Interviewer: The target is a Tat pathway signal sequence domain protein from Hyphomicrobiales.

Target sequence: MLAGFALVAPTGALAKGDLGLELNKLETAGAACQAYFLINEKAGKPLQSLKADLIIFGKDGGIAKRLIAELGPVRMNKTSVKIFAIDVACADIAGVLLNDVASCAPDAAPEACLDRLSLSSRLDIRFYK

Starting minibinder: GEVVEVEVKFEKLSENEYIFYAANITDDGTIYLQFDYDEEEKDIYLSASYQPKSKGSEERLEEIAEELLEEYLEEFKEIIRRLR

This is the structural model for those sequences.
Amino acid sequence: MLAGFALVAPTGALAKGDLGLELNKLETAGAACQAYFLINEKAGKPLQSLKADLIIFGKDGGIAKRLIAELGPVRMNKTSVKIFAIDVACADIAGVLLNDVASCAPDAAPEACLDRLSLSSRLDIRFYK
Amino acid sequence: GEVVEVEVKFEKLSENEYIFYAANITDDGTIYLQFDYDEEEKDIYLSASYQPKSKGSEERLEEIAEELLEEYLEEFKEIIRRLR
């Protein structure tokens, strides 16, 4: 009985890819691009804060913008929408890199939260880590 | 410093969920504030995100965001009251 509780499998190893982050839509707003991200939590593991360091690449392959995106609160068993008006025309965005997790709260290391994130895109724009 | 509001959006996402979004440009970068209202639980959630212009800018952006947050939160609450 107690042996089952003593077999501590690190939850982080079993949590890989359980938090979906989808680049869902880009919408022109004047000279800027309004980006819609969906955060899909289905593992029952909420987060108060999840700050992602995002790098926006331009068509020339260079870094166009850098965004520190607060994706939290990540609510348990819920899809949430986060909106960012990126000061780059939508047509000029070639890719989005999740460069790092800047912070992940509570009680989680940034690297563990990075492992939880499974990225996808509904657009012809690559969204990757 | 100078703070220029460049976008404000109120949007109904679903039967019970509303979003208020505001973007402000400052000398230190861009501040994004988002409020989510869950009508069923009567809870407001806040997220603040930043596009800094330089490596040291995030702390100053956070200070500015705190000032903006108070005014936007009251605006959002007023909008929510009128929906009822």
């Amino acid at each position: 009985m107690l042996a089952g509780f003593a077999l501590v499998a690190p939850t982080g190893a079993l949590a890989k890819g359980d938090l979906g982050l989808e680049l869902n839509k880009l919408e022109t707003a004047g000279a800027a691009c309004q980006a819609y991200f969906l955060i899909n939590e289905k593992a029952g593991k909420p987060l108060q804060s999840l700050k992602a360091d995002l790098i926006i690449f331009g068509k020339d392959g260079g870094i166009a913008k850098r965004l520190i995106a607060e994706l939290g609160p990540v609510r348990m068993n819920k899809t949430s929408v986060k909106i960012f008006a990126i000061d780059v025309a939508c047509a000029d965005i070639a890719g989005v890199l999740l460069n790092d997790v800047a912070s992940c709260a509570p009680d989680a290391a940034p690297e563990a939260c990075l492992d939880r994130l499974s990225l996808s895109s509904r657009l012809d724009i690559r969204f990757y880590k | 410093g100078e703070v220029v509001e460049v976008e404000v959006k109120f949007e109904k996402l679903s039967e019970n969920e509303y979003i208020f979004y505001a973007a402000n440009i400052t000398d230190d970068g861009t501040i994004y504030l988002q409020f989510d209202y869950d009508e069923e639980e009567k809870d407001i959630y806040l997220s603040a995100s930043y596009q800094p212009k330089s490596k040291g800018s995030e702390e100053r952006l956070e200070e500015i965001a705190e000032e903006l947050l108070e005014e936007y939160l009251e605006e959002f609450k007023e909008i929510i009251r009128r929906l009822r």

All structures and outcomes here come from computation, not measurement.

Would you expect S49H to destabilise the complex?

Designer: Yes, it is likely destabilised severely. Binder Ser49, on strand 4, sits against target Ala69 and Phe84 and hydrogen-bonds to the target's Glu70 backbone. With histidine, no reliable binding arrangement emerges, which suggests the ring is too large for this spot.

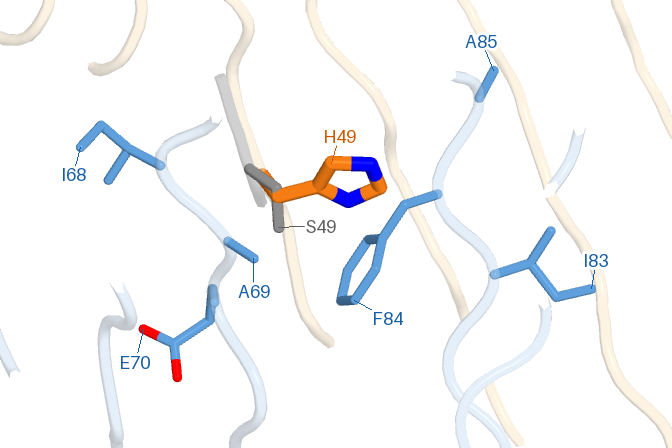
S49H, with the old side chain gray, the new one orange, and target residues including Ala69, Glu70 and Phe84 blue. In every panel, a dashed line is a polar contact in that particular model; some don't hold up in repeat predictions, and the text doesn't count them.

Interviewer: Would Y21V+Y45D be preferred over the parent sequence?

Designer: No, the parent is predicted to bind better. On binder strand 2, Tyr21 touches target Ile83 and Ala85 and bonds to the latter's backbone, whereas valine only grazes Ile83. On strand 4, Tyr45 rests on target Pro73 and Arg75. Aspartate keeps the proline contact but trades packing on the arginine for a salt bridge. Either mutation could be responsible.

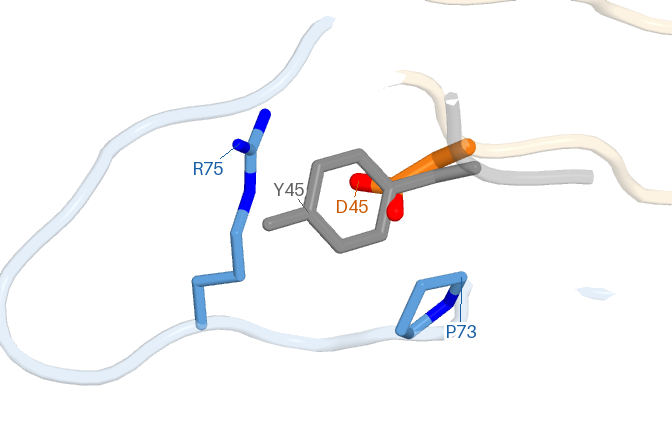
Y45D beside target Pro73 and Arg75.

Interviewer: Is the Q34D design a stronger binder than the parent sequence, or a weaker one?

Designer: Much weaker, by prediction. Binder Gln34, on strand 3, hydrogen-bonds to the backbone of target Val81 and Ile83 and lies against Lys82. Aspartate is shorter and its side chain cannot donate hydrogen bonds, which may be why this design cannot be placed with confidence.

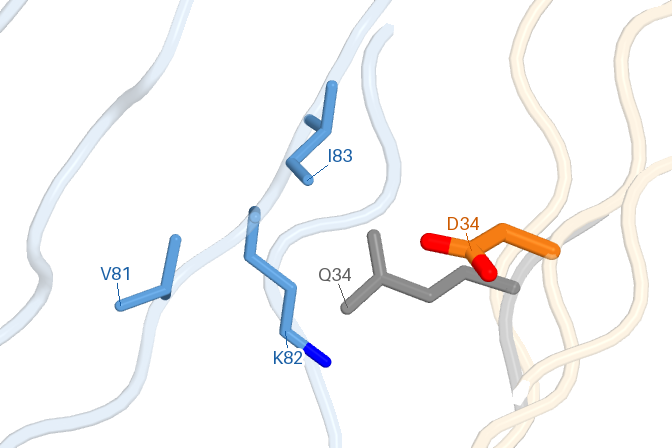
Q34D with target Val81, Lys82 and Ile83.

Interviewer: Does V8K+Y21H improve binding, or is it a liability?

Designer: It's a predicted liability. Binder position 8, on strand 1, makes no lasting target contact as valine or lysine. Binder His21 keeps target Ile83 but lets go of Ala85. Elsewhere, polar links to target Lys82 and packing on Ile68 disappear. This design alone cannot separate the two mutations.

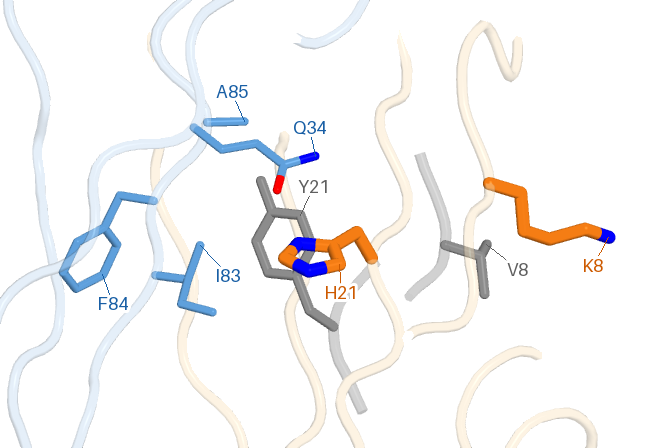
V8K+Y21H with target Gln34, Ile83, Phe84 and Ala85.

Interviewer: Will E11K let the binder engage the target more strongly?

Designer: No, less strongly in the prediction. Binder Glu11, on strand 1, only brushes target Tyr36 and Ile83. Lysine brings a positive charge near target Lys25, probably causing repulsion, and hydrogen bonds to target Tyr36 and Lys82 are lost elsewhere.

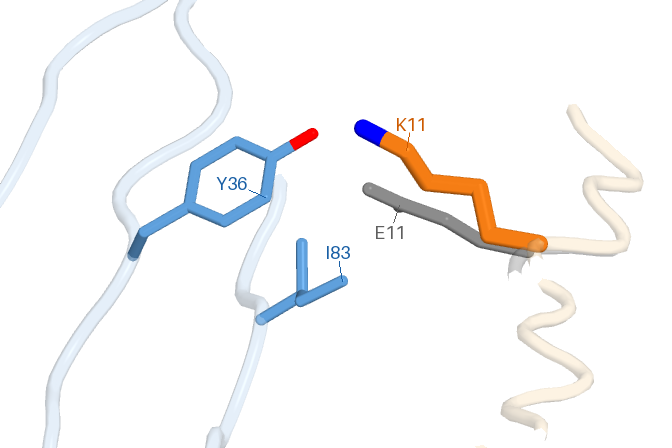
E11K near target Tyr36 and Ile83.

Interviewer: I'm worried S49Y might wreck binding. Should I be?

Designer: Yes, binding is predicted to worsen sharply, and the complex has no dependable structure. Tyrosine retains a hydroxyl, but its ring presumably cannot fit where the binder's serine tucks against target Ala69 and Phe84.

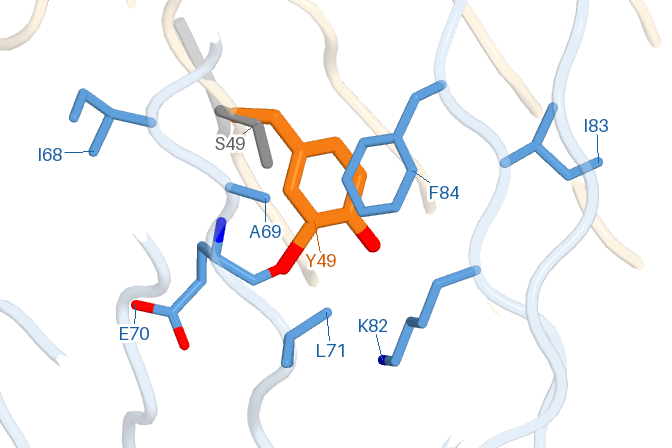
S49Y among target residues including Ala69, Glu70 and Phe84.

Interviewer: Would you expect E17N+D38K to destabilise the complex?

Designer: Yes, likely by a wide margin. Binder Glu17, on strand 2, forms a salt bridge with target Lys78, and binder Asp38, on strand 3, forms one with target Arg75. The variant's placement is uncertain. Neutralising one acid and reversing the other plausibly spoils the match to this positive patch, though their shares are unknown.

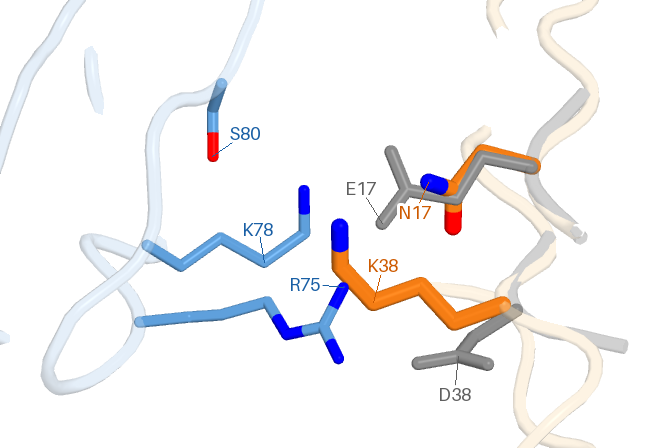
E17N+D38K laid onto the parent's pose, with target Arg75, Lys78 and Ser80.

Interviewer: Would A23W+Y32E be preferred for engaging the target?

Designer: No, the parent sequence is expected to bind better. On binder strand 2, Trp23 reaches target Ala32 and Ala85, where alanine had no consistent contact. On strand 3, Glu32 keeps tyrosine's contacts with target Phe84 and Ala85, including the backbone hydrogen bond, but loses Leu67. A charge against this nonpolar surface may outweigh the gains, but the tryptophan could also be at fault.

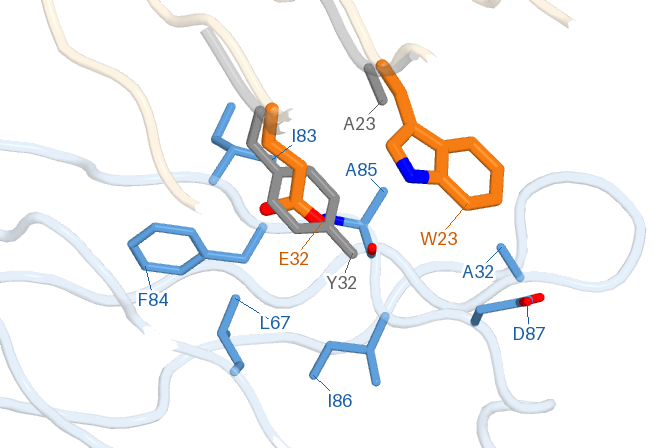
A23W+Y32E with target Ala32, Leu67, Phe84 and Ala85.

Interviewer: Which better describes the S49T design, stronger or weaker?

Designer: A weaker predicted binder. Threonine preserves serine's packing and its bond to the target's Glu70 backbone, while target Leu67 switches partners from binder Tyr32 to Gln51. The contacts don't clearly explain the decline, but even an extra methyl may crowd this site.

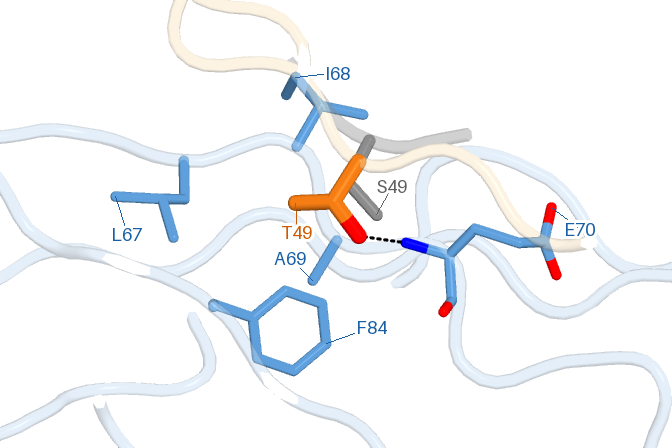
S49T with target Leu67, Ala69, Glu70 and Phe84.

Interviewer: Is D36E+S49T an improvement or a liability?

Designer: A large predicted liability, leaving no trustworthy bound structure. Binder Asp36, on strand 3, pairs with target Lys82, and glutamate carries the same charge on a longer arm. Since S49T alone costs less, that extra length seems to add harm, at least alongside threonine.

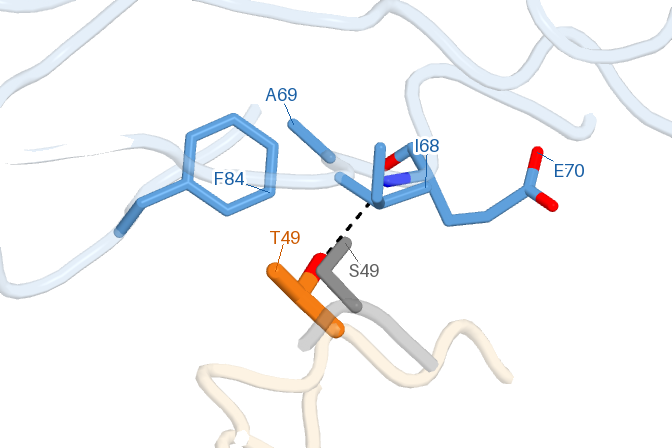
S49T from D36E+S49T, with target Ile68, Ala69, Glu70 and Phe84.

Interviewer: Will E11V+Q51P make the binder hold the target more strongly?

Designer: No, far less strongly as modelled, with no clear binding mode. Valine replaces the binder's lightly engaged Glu11, and proline replaces Gln51, which leans on target Lys65 from strand 4. Proline lacks a backbone amide hydrogen and may distort that strand, but its effect isn't isolated.

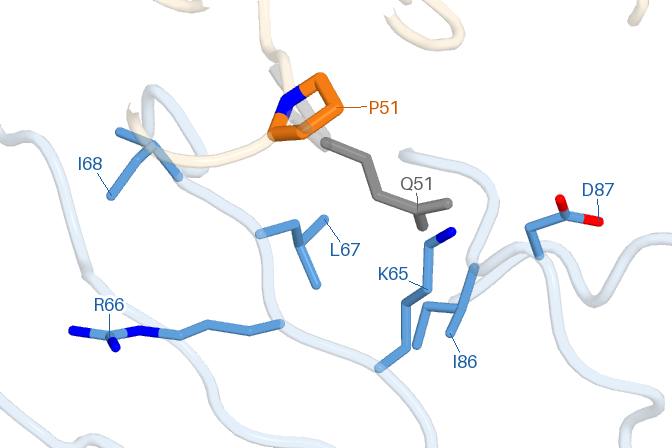
Q51P with target residues including Lys65, Leu67 and Ile86.

Interviewer: Should I worry that Y21H alone might wreck binding?

Designer: No, it is predicted to enhance it, and this design becomes the parent sequence. Binder His21 stays on target Ile83 while giving up Ala85, and binder Ile19 gains contact with target Val81. Links to target Tyr36 and Lys82 are lost, so the contacts explain the gain only partly. The result also points to V8K as the burden in the earlier pair.

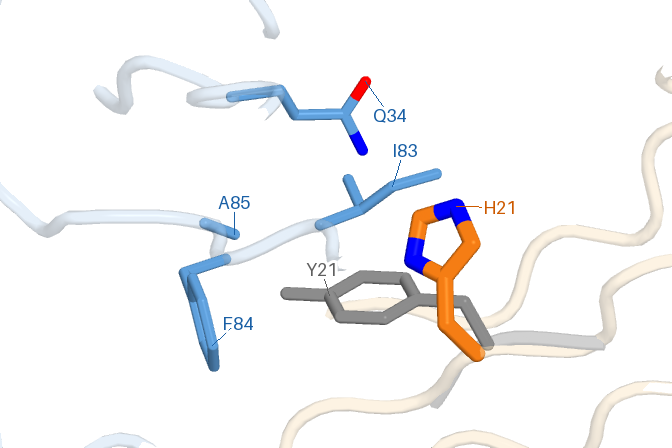
Y21H with target Gln34, Ile83, Phe84 and Ala85.

Interviewer: Would you expect Q51L to destabilise this complex?

Designer: Yes, it is likely destabilised. Binder Gln51 touches target Lys65, and leucine extends that contact to Arg66 and Leu67, but binder Ile19 loses target Val81. In this arrangement, a nonpolar side chain may be a poor partner for two charged neighbours.

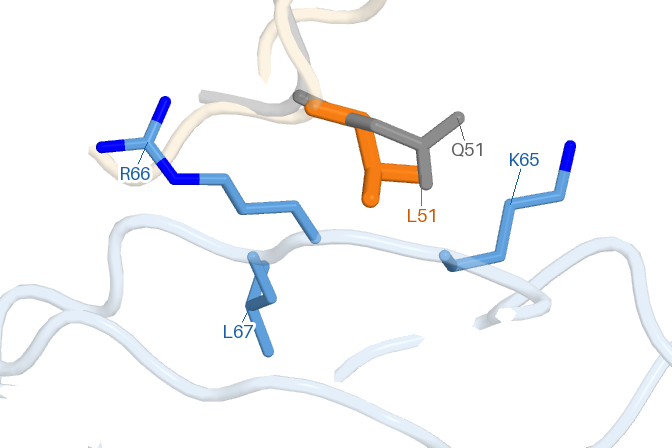
Q51L beside target Lys65, Arg66 and Leu67.

Interviewer: Would Y32Q be preferred over the parent sequence?

Designer: No, the parent is predicted to bind far better. Binder Gln32 retains target Phe84 and Ala85, backbone bond included, but loses Leu67. New contacts from binder Asp36 and Gln51 don't compensate. My inference is that this surface wants a more hydrophobic partner than glutamine.

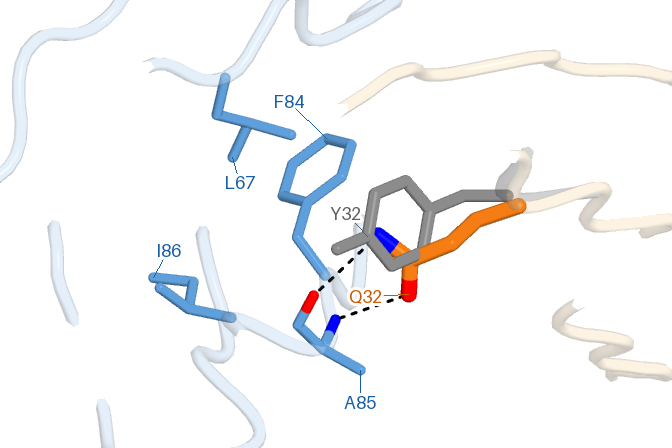
Y32Q with target Leu67, Phe84, Ala85 and Ile86.

Interviewer: Does K9T+Y32M make a stronger binder or a weaker one?

Designer: A stronger one in the prediction, so both mutations join Y21H in the parent sequence. On binder strand 1, position 9 exchanges a salt bridge with target Glu27 for a hydrogen bond to target Gln34. Binder Met32 lies against target Phe84 and Ala85 without tyrosine's backbone bond or Leu67 contact, so neither appears essential.

Elsewhere, binder Glu11 meets target Tyr36, binder His21 bonds to the target's Ile83 backbone, and binder Asp36 regains target Lys82. Flexible, nonpolar methionine plausibly suits its site, but neither mutation can take sole credit.

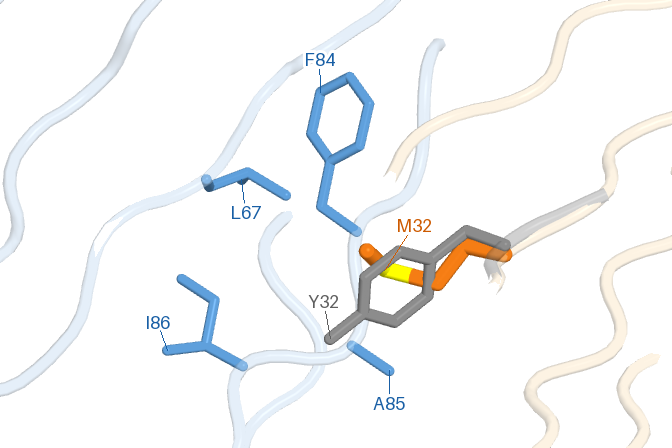
Y32M with target Leu67, Phe84, Ala85 and Ile86.

Interviewer: Will Q51L on this parent let the binder engage more strongly?

Designer: Yes, it is predicted to, and the mutation is kept. In this parent, binder Gln51 already lies against target Leu67 and bonds to the Ala85 backbone. Leucine gives up that bond and nestles against target Leu67 and Ile86. Having hydrophobic partners in place of target Lys65 and Arg66 may explain why the same mutation now helps.

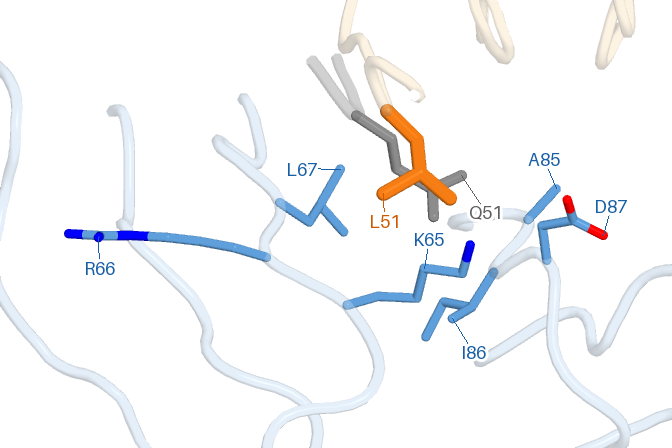
Q51L with target residues including Leu67, Ala85 and Ile86.

Interviewer: Which design is best overall?

Designer: K9T+Y21H+Y32M+Q51L, which has a confidently modelled interface and is predicted to bind far better than the start.

Its sequence: GEVVEVEVTFEKLSENEYIFHAANITDDGTIMLQFDYDEEEKDIYLSASYLPKSKGSEERLEEIAEELLEEYLEEFKEIIRRLR

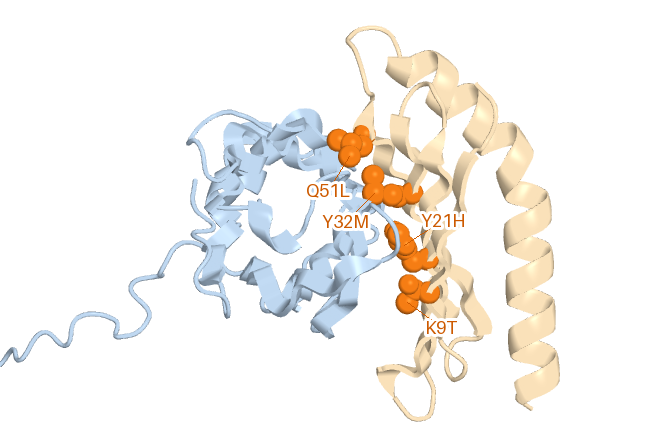
The final complex, with the target pale blue, the binder pale orange and side chains differing from the start as orange spheres.

Interviewer: What does this target want from a binder?

Designer: The predictions favor precise hydrogen bonds to its strand backbones, from binder Gln34 to target Val81 and Ile83, and from a small Ser49 to target Glu70. They favor acids at binder positions 17, 36 and 38, facing target Arg75, Lys78 and Lys82, with binder Tyr45 retained against target Pro73 and Arg75.

They also favor covering its nonpolar surface. Binder Leu13, Ile19 and His21 cover target Val81 and Ile83, and binder Met32 covers target Phe84 and Ala85. Binder Leu51 adds target Leu67 and Ile86, although it helps only once K9T+Y32M is present.

They argue against enlarging binder position 49, or placing aspartate at 34, glutamine at 32, or lysine at 11 and probably 8. With less certainty, since these come only in pairs, they also disfavor glutamate at 32 or 36, proline at 51, and removing the acids at 17 and 38.